Designing a nanobody against a Eubacteriales core-binding domain

How does a binder cover a helical surface where greasy side chains lie right beside charged ones? It must shield the hydrocarbon from water while leaving the charges solvated or giving them partners. That is the problem at this site on a core-binding (CB) domain-containing protein from Eubacteriales.

The target sequence, possibly one domain of that protein: MTKEEVLSKLMFDVELKGLSKNTKDEYYSRVKSYQNHYNKPATELGEEDIREFLRYLTTEKKLASASVNTYNSALRFLYGVTLNIKLNLRQIPRHRKQRKFPDI

The starting nanobody: QVQLQESGGGLVQAGGSLRLSCAASGSIAGILLMTWYRQAPGKQREWVATMLLSGSKYYASSVEGRFTLSRDNAKNTVYLQMNSLKPEDTAVYYCNLRTRSSEYWGQGTQVTVSS

Predicted structure:
Amino acid sequence: MTKEEVLSKLMFDVELKGLSKNTKDEYYSRVKSYQNHYNKPATELGEEDIREFLRYLTTEKKLASASVNTYNSALRFLYGVTLNIKLNLRQIPRHRKQRKFPDI
Amino acid sequence: QVQLQESGGGLVQAGGSLRLSCAASGSIAGILLMTWYRQAPGKQREWVATMLLSGSKYYASSVEGRFTLSRDNAKNTVYLQMNSLKPEDTAVYYCNLRTRSSEYWGQGTQVTVSS
Repeated sequence: MTKEEVLSKLMFDVELKGLSKNTKDEYYSRVKSYQNHYNKPATELGEEDIREFLRYLTTEKKLASASVNTYNSALRFLYGVTLNIKLNLRQIPRHRKQRKFPDI
Repeated sequence: QVQLQESGGGLVQAGGSLRLSCAASGSIAGILLMTWYRQAPGKQREWVATMLLSGSKYYASSVEGRFTLSRDNAKNTVYLQMNSLKPEDTAVYYCNLRTRSSEYWGQGTQVTVSS
């Protein structure tokens, strides 16, 4: 499959699932960014590539945990739903929500 | 049971514009997305743009900012407005429609962009 064929199949599945407009746009953008980062279709990538991409987003792009988690969600949907490829999800954990400490 | 008719192709000079139409008829209930593909001679078919039933629109990087999808629900027609056309946009443009169970193709319309 090409990068574009992966995106086309993803868009079919997000429409079929009835996801919100914001979620559909987010998943498209996140998967597009992932495939462009490696210049490869997601069918040639796996859980190790996901881990490295999320590390890159965190440490080099310095994205907030909430933003990195949106990539994690999009990639889990892509591999689980669109590609029907089982990943070891324990190898790609989500970031915890940052705790707020109220002042007095 | 769904029929697709493309129109609006032709010859245009670089920098010009064309508007392609894809009209759907027949049993059109259950349409989830409509897609434009293109194929230049000797090349593989290339995705151009997709419109979801919800109205969300997505474009290939090579056309983003120059091509715009729209639709007329009363006519069951999706349009591709192509602006700032380049010679590399020369291709046969195909309309594709997907439902939960089926995929339909138009016969294609030729777009030729001269330098």

All structures and binding outcomes here come from computation, not measurement. Numbering runs sequentially along each chain and follows no antibody scheme.

In the starting model, the binder's CDR1 and CDR3 loops lie against the target's Phe12, Glu15 and Leu16. CDR2 meets the target's Met11, Glu15, Lys24, Asp25 and Tyr28. From the binder's framework, Trp47 rests on the target's Glu4 and Tyr28, and Glu64 forms a salt bridge with the target's Lys32. Each variant makes one binder mutation in the best design so far and is compared with that design.

What does mutating threonine 99 to leucine in CDR3 do?

Result: Predicted affinity is about unchanged, and Thr99 stays. Both side chains only graze the target's Phe12, so the extra hydrocarbon probably has little to cover.

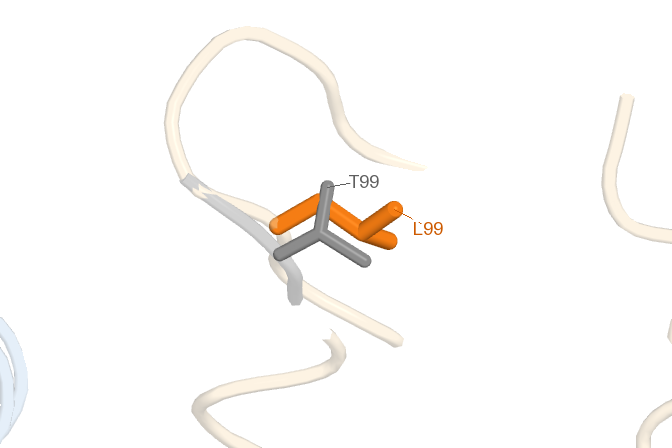
Threonine 99 to leucine, with the old side chain gray and the new one orange; target residues, blue in close-ups, are too distant to appear here. In every panel, a dashed line is a polar contact in that particular model; some don't hold up in repeat predictions, and the text doesn't count them.

How does leucine 52 to phenylalanine, in CDR2, fare?

Result: It comes out behind in the prediction. Leu52 sits against the target's Met11 and Glu15, whereas the variant cannot be placed reliably. A rigid ring may be too bulky for this space.

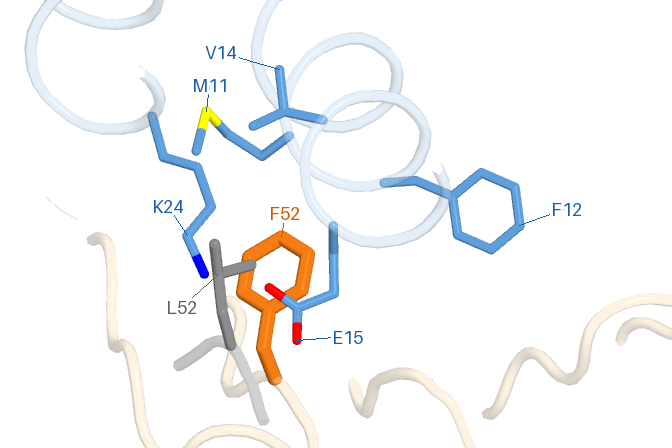
Leucine 52 to phenylalanine, with the target's Met11, Phe12, Val14, Glu15 and Lys24.

What follows from changing tyrosine 58 to tryptophan in CDR2?

Result: Predicted affinity falls. Tyr58 lies against the target's Met11 and Tyr28 and hydrogen-bonds to its Asp25. The variant's position is uncertain, but a larger ring without the hydroxyl plausibly cannot do both jobs.

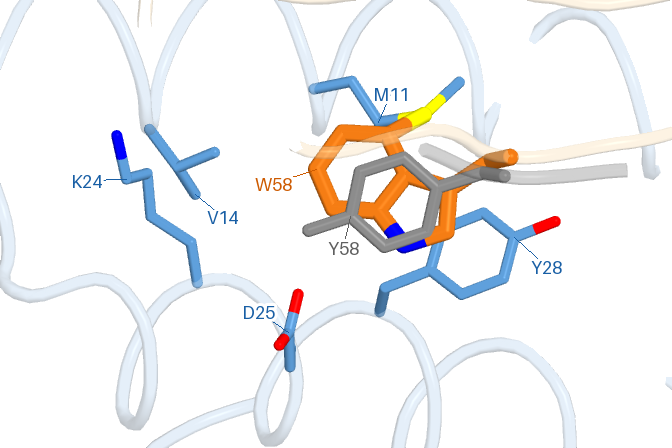
Tyrosine 58 to tryptophan, near the target's Met11, Asp25 and Tyr28.

What happens on mutating leucine 52 to glutamate?

Result: The variant is less likely to bind, by the model, and finds no dependable binding position. A carboxylate would be a poor replacement for leucine against the target's Met11, and might repel its Glu15.

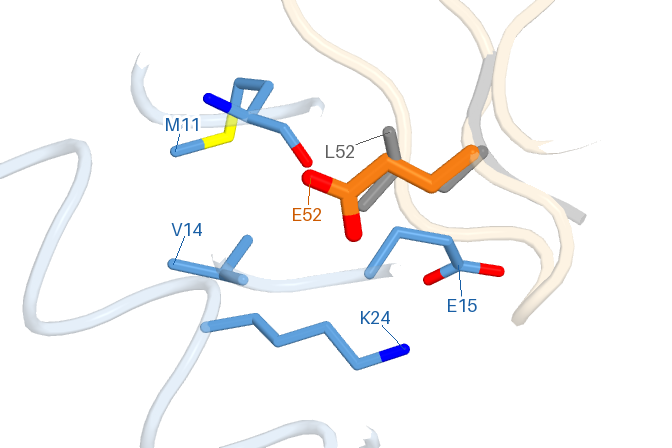
Leucine 52 to glutamate, laid onto the earlier design's pose, with the target's Met11, Val14, Glu15 and Lys24.

Does leucine 33 to isoleucine, in CDR1, make a difference?

Result: It is predicted to bind more weakly. Leu33 rests on the target's Phe12, while the isoleucine's contacts are unresolved. The two residues are isomers, which suggests that the position of the branch matters here.

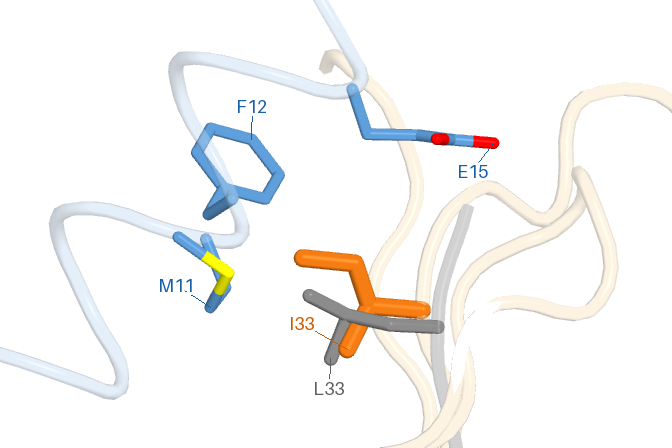
Leucine 33 to isoleucine, with the target's Met11, Phe12 and Glu15.

What about the neighboring CDR1 mutation, leucine 32 to valine?

Result: Predicted affinity rises sharply, and this becomes the best design so far. Val32 keeps leucine's contacts with the target's Phe12 and Glu15 and adds its Leu16. The shorter side chain may let the loop settle closer to the helix.

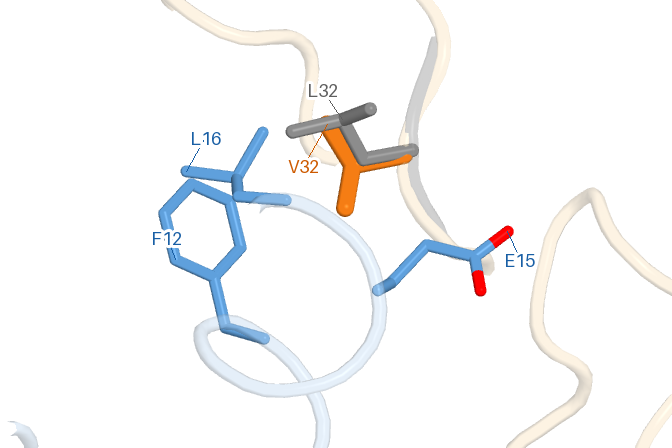
Leucine 32 to valine, with the target's Phe12, Glu15 and Leu16.

With Val32 carried forward, how does serine 54 to tyrosine in CDR2 fare?

Result: It comes out far behind in the prediction. Ser54 hydrogen-bonds to the target's Glu15 and Lys24, and its backbone also bonds to that glutamate. No trustworthy arrangement emerges with tyrosine, whose ring probably carries the hydroxyl too far out for this compact network.

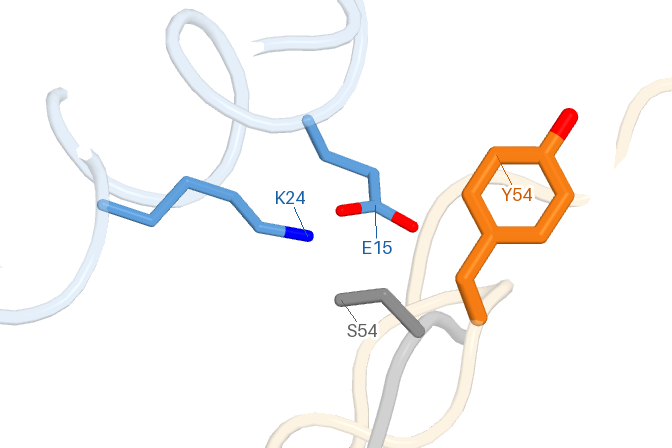
Serine 54 to tyrosine, with the target's Glu15 and Lys24.

What is the effect of valine 32 to threonine?

Result: The model makes binding much less likely. Valine's fit against the target's Phe12, Glu15 and Leu16 gives way to an uncertain placement. Threonine has nearly the same shape, so the likely cost is a hydroxyl replacing a methyl on a largely greasy patch.

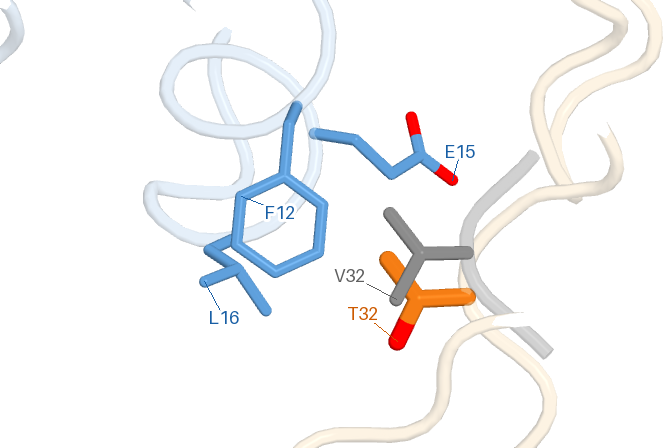
Valine 32 to threonine, with the target's Phe12, Glu15 and Leu16.

What does arginine 100 to tryptophan do in CDR3?

Result: Predicted affinity falls steeply. Arg100 lies against the target's Leu16; tryptophan gives that up and only brushes its Phe12. A long, flexible side chain can apparently reach a surface that the rigid ring misses.

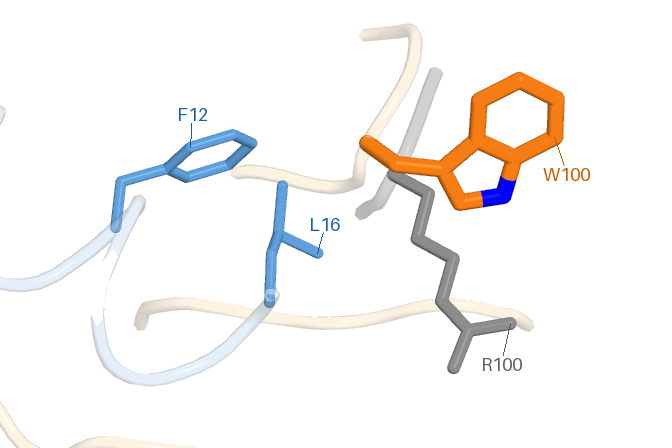
Arginine 100 to tryptophan, with the target's Phe12 and Leu16.

How does the design respond to leucine 33 to tyrosine?

Result: It is predicted to bind much more weakly. In the best design so far, Leu33 touches both Met11 and Phe12 of the target. The variant has no settled pose, and a large ring with a polar tip may not fit there.

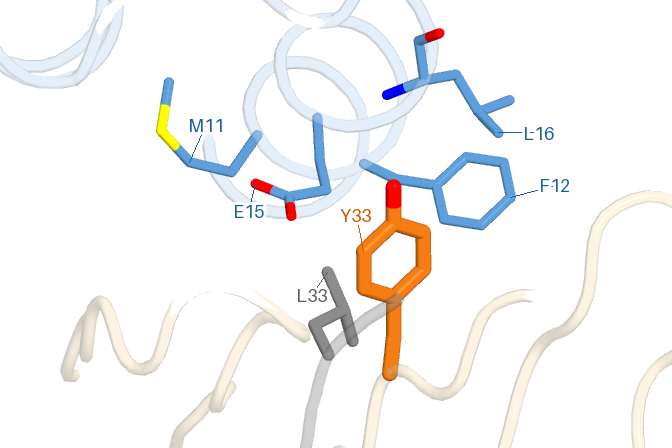
Leucine 33 to tyrosine, with the target's Met11, Phe12, Glu15 and Leu16.

What comes of serine 56 to threonine in CDR2?

Result: This variant comes out behind in the prediction. Serine skims the target's Lys21 and Asp25, and threonine adds only a glancing contact with its Lys24. These faint contacts do not explain the loss.

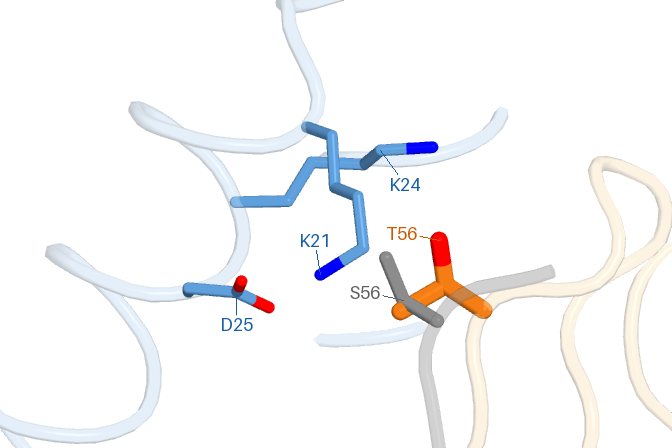
Serine 56 to threonine, with the target's Lys21, Lys24 and Asp25.

Where does tyrosine 58 to valine leave the design?

Result: It is far less likely to bind, by the model, and cannot be positioned with confidence. Valine is probably too short to span the target's Met11 and Tyr28, and its side chain cannot hydrogen-bond to the target's Asp25.

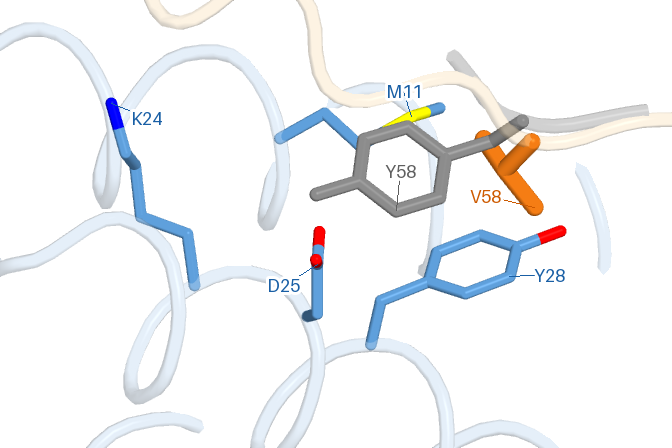
Tyrosine 58 to valine, laid onto the earlier design's pose, with the target's Met11, Lys24, Asp25 and Tyr28.

What about tyrosine 59 to tryptophan, also in CDR2?

Result: The two designs are about level in the prediction, so Tyr59 stays. Its backbone bonds to the target's Tyr28 in the starting model, but by now it only grazes that residue and Lys32. Tryptophan grazes Tyr28 alone, suggesting that neither ring contributes much.

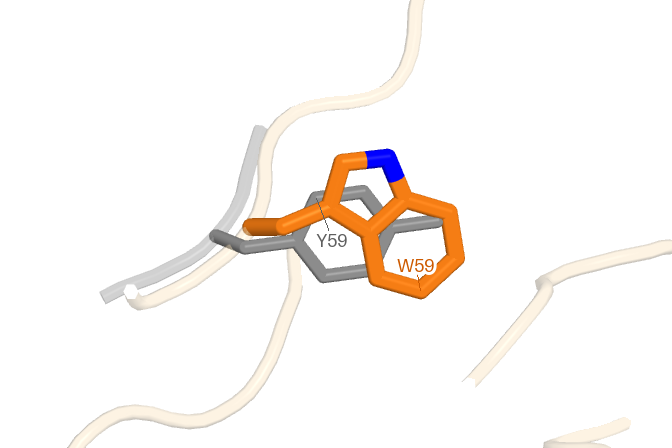
Tyrosine 59 to tryptophan, with no target residue near enough to draw.

What happens with arginine 98 to lysine in CDR3?

Result: The variant is predicted to bind more tightly, and Lys98 joins Val32 in the best design so far. Both side chains lie against the target's Phe12, while the binder's Trp47 loses a contact with the target's Met11. The contacts offer no clear reason for the gain.

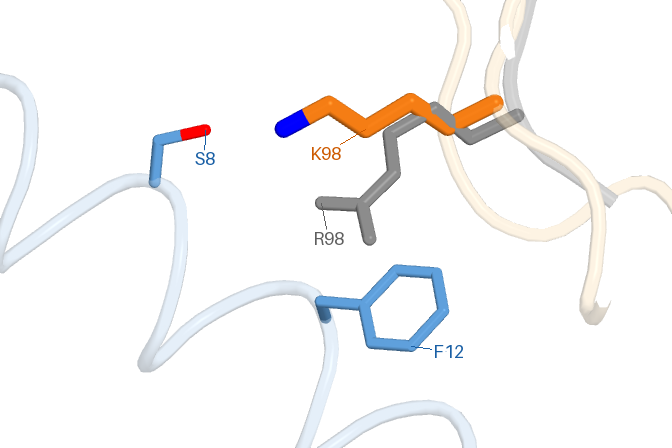
Arginine 98 to lysine, with the target's Ser8 and Phe12.

How does serine 56 to asparagine fare?

Result: Predicted affinity rises, and Asn56 is kept. Where serine makes only passing contacts, asparagine hydrogen-bonds to the target's Asp25 and Lys21 backbone and leans on its Lys24. The amide reaches farther than the hydroxyl of serine or threonine and can both donate and accept hydrogen bonds. This plausibly outweighs a lost contact between the binder's Trp47 and the target's Glu4.

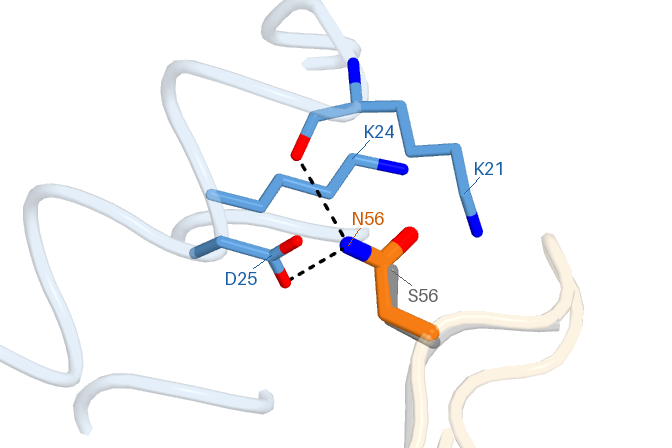
Serine 56 to asparagine, with the target's Lys21, Lys24 and Asp25.

What is the effect of threonine 50 to proline in CDR2?

Result: Binding is predicted to be weaker. Thr50 rests on the target's Met11, but proline holds no steady contact, and the binder's Leu33 also leaves that methionine. The binder's Trp47 gains contacts with the target's Glu4 and Tyr28, and the binder's Tyr59 backbone bonds to the latter. These gains apparently do not make up for the lost packing on Met11.

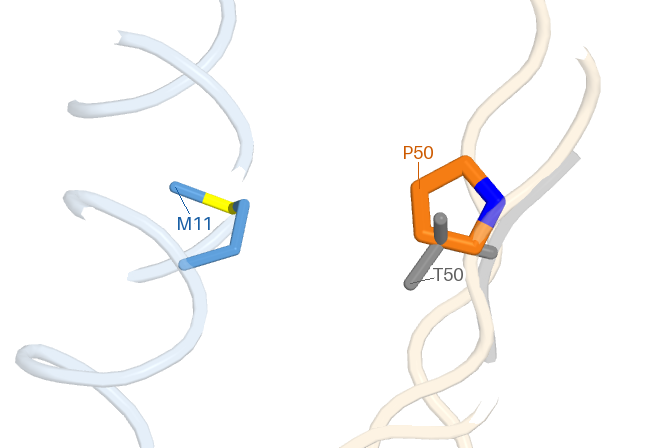
Threonine 50 to proline, with the target's Met11.

What does tyrosine 58 to leucine do?

Result: It comes out far behind in the prediction, with no reliable pose. Tyr58 here lies against the target's Met11, Asp25 and Tyr28 and hydrogen-bonds to the aspartate. Taken with tryptophan and valine, leucine suggests that hydrophobic bulk cannot replace tyrosine's combination of ring and hydroxyl.

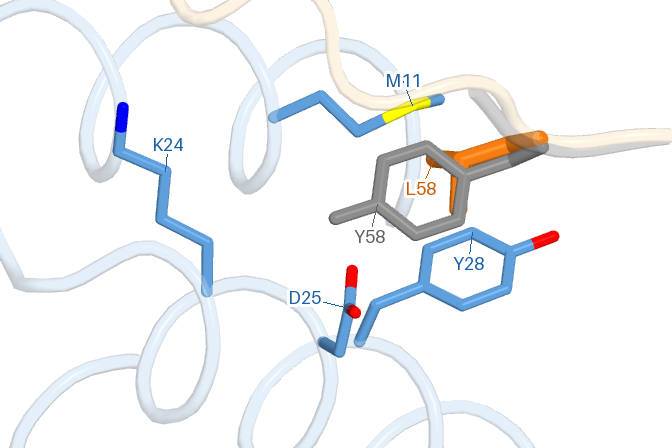
Tyrosine 58 to leucine, laid onto the earlier design's pose, with the target's Met11, Lys24, Asp25 and Tyr28.

How does leucine 52 to isoleucine compare?

Result: Predicted affinity falls. Isoleucine keeps the contacts with the target's Met11 and Glu15 and adds its Lys24, while the binder's Trp47 regains the target's Glu4. However, the binder's Leu53 trades its backbone hydrogen bond to the target's Glu15 for simple packing. Branching next to the backbone may nudge the loop out of line.

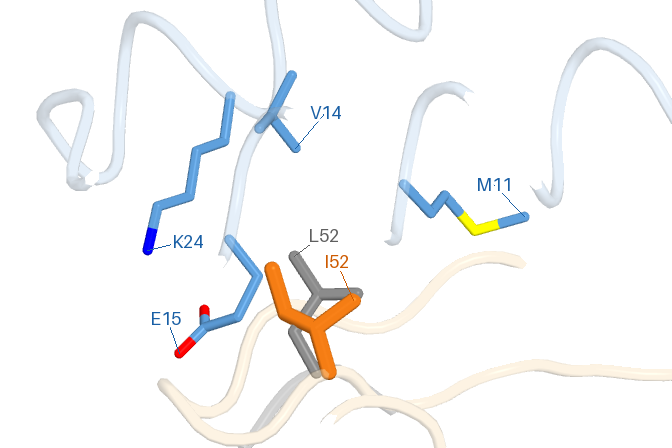
Leucine 52 to isoleucine, with the target's Met11, Val14, Glu15 and Lys24.

With Lys98 and Asn56 now in the binder, what does arginine 100 to tryptophan do?

Result: Again it is predicted to bind much more weakly. As before, packing against the target's Leu16 is exchanged for a faint touch on its Phe12, so the penalty seems to belong to this mutation in either background.

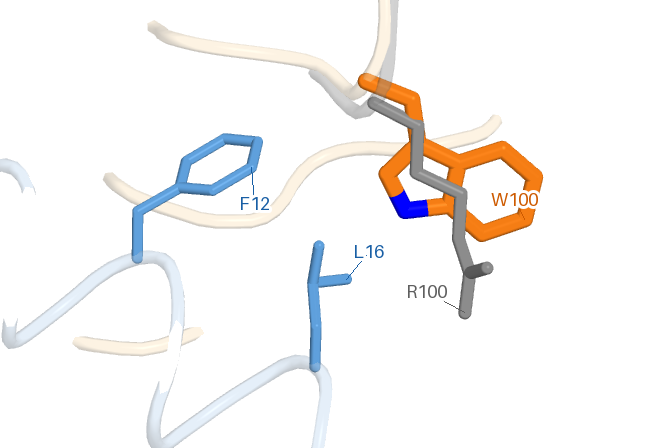
Arginine 100 to tryptophan, beside the target's Phe12 and Leu16.

The best design overall carries leucine 32 to valine, serine 56 to asparagine and arginine 98 to lysine. It comes out far ahead of the start in the prediction, with a confidently modelled interface.

Its sequence: QVQLQESGGGLVQAGGSLRLSCAASGSIAGIVLMTWYRQAPGKQREWVATMLLSGNKYYASSVEGRFTLSRDNAKNTVYLQMNSLKPEDTAVYYCNLKTRSSEYWGQGTQVTVSS

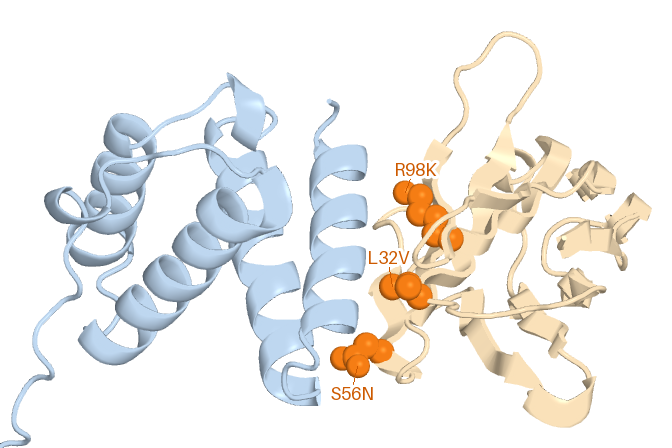
The final complex, with the target pale blue, the binder pale orange and the side chains that differ from the start as orange spheres.

Over the target's Met11, Phe12 and Leu16, the predictions favor modest hydrophobic side chains of particular shape: valine at binder position 32 and leucine at 33 and 52, supported by threonine at 50. Long, flexible CDR3 side chains complete that cover. Arg100 lies on the target's Leu16, and Lys98 lies on the target's Phe12 and, in the final model, hydrogen-bonds to its Ser8.

Along the charged edge, the predictions favor well-placed hydrogen bonds from CDR2. The binder's Ser54 and Leu53 backbone hold the target's Glu15, while its Asn56 and Tyr58 share the target's Asp25. The predictions disfavor the aromatic replacements tried at binder positions 33, 52, 54 and 100, isoleucine at 33 or 52, threonine at 32 or 56, glutamate at 52, proline at 50 and every tested substitute for Tyr58. Extra bulk at the peripheral positions 59 and 99 brings no predicted benefit.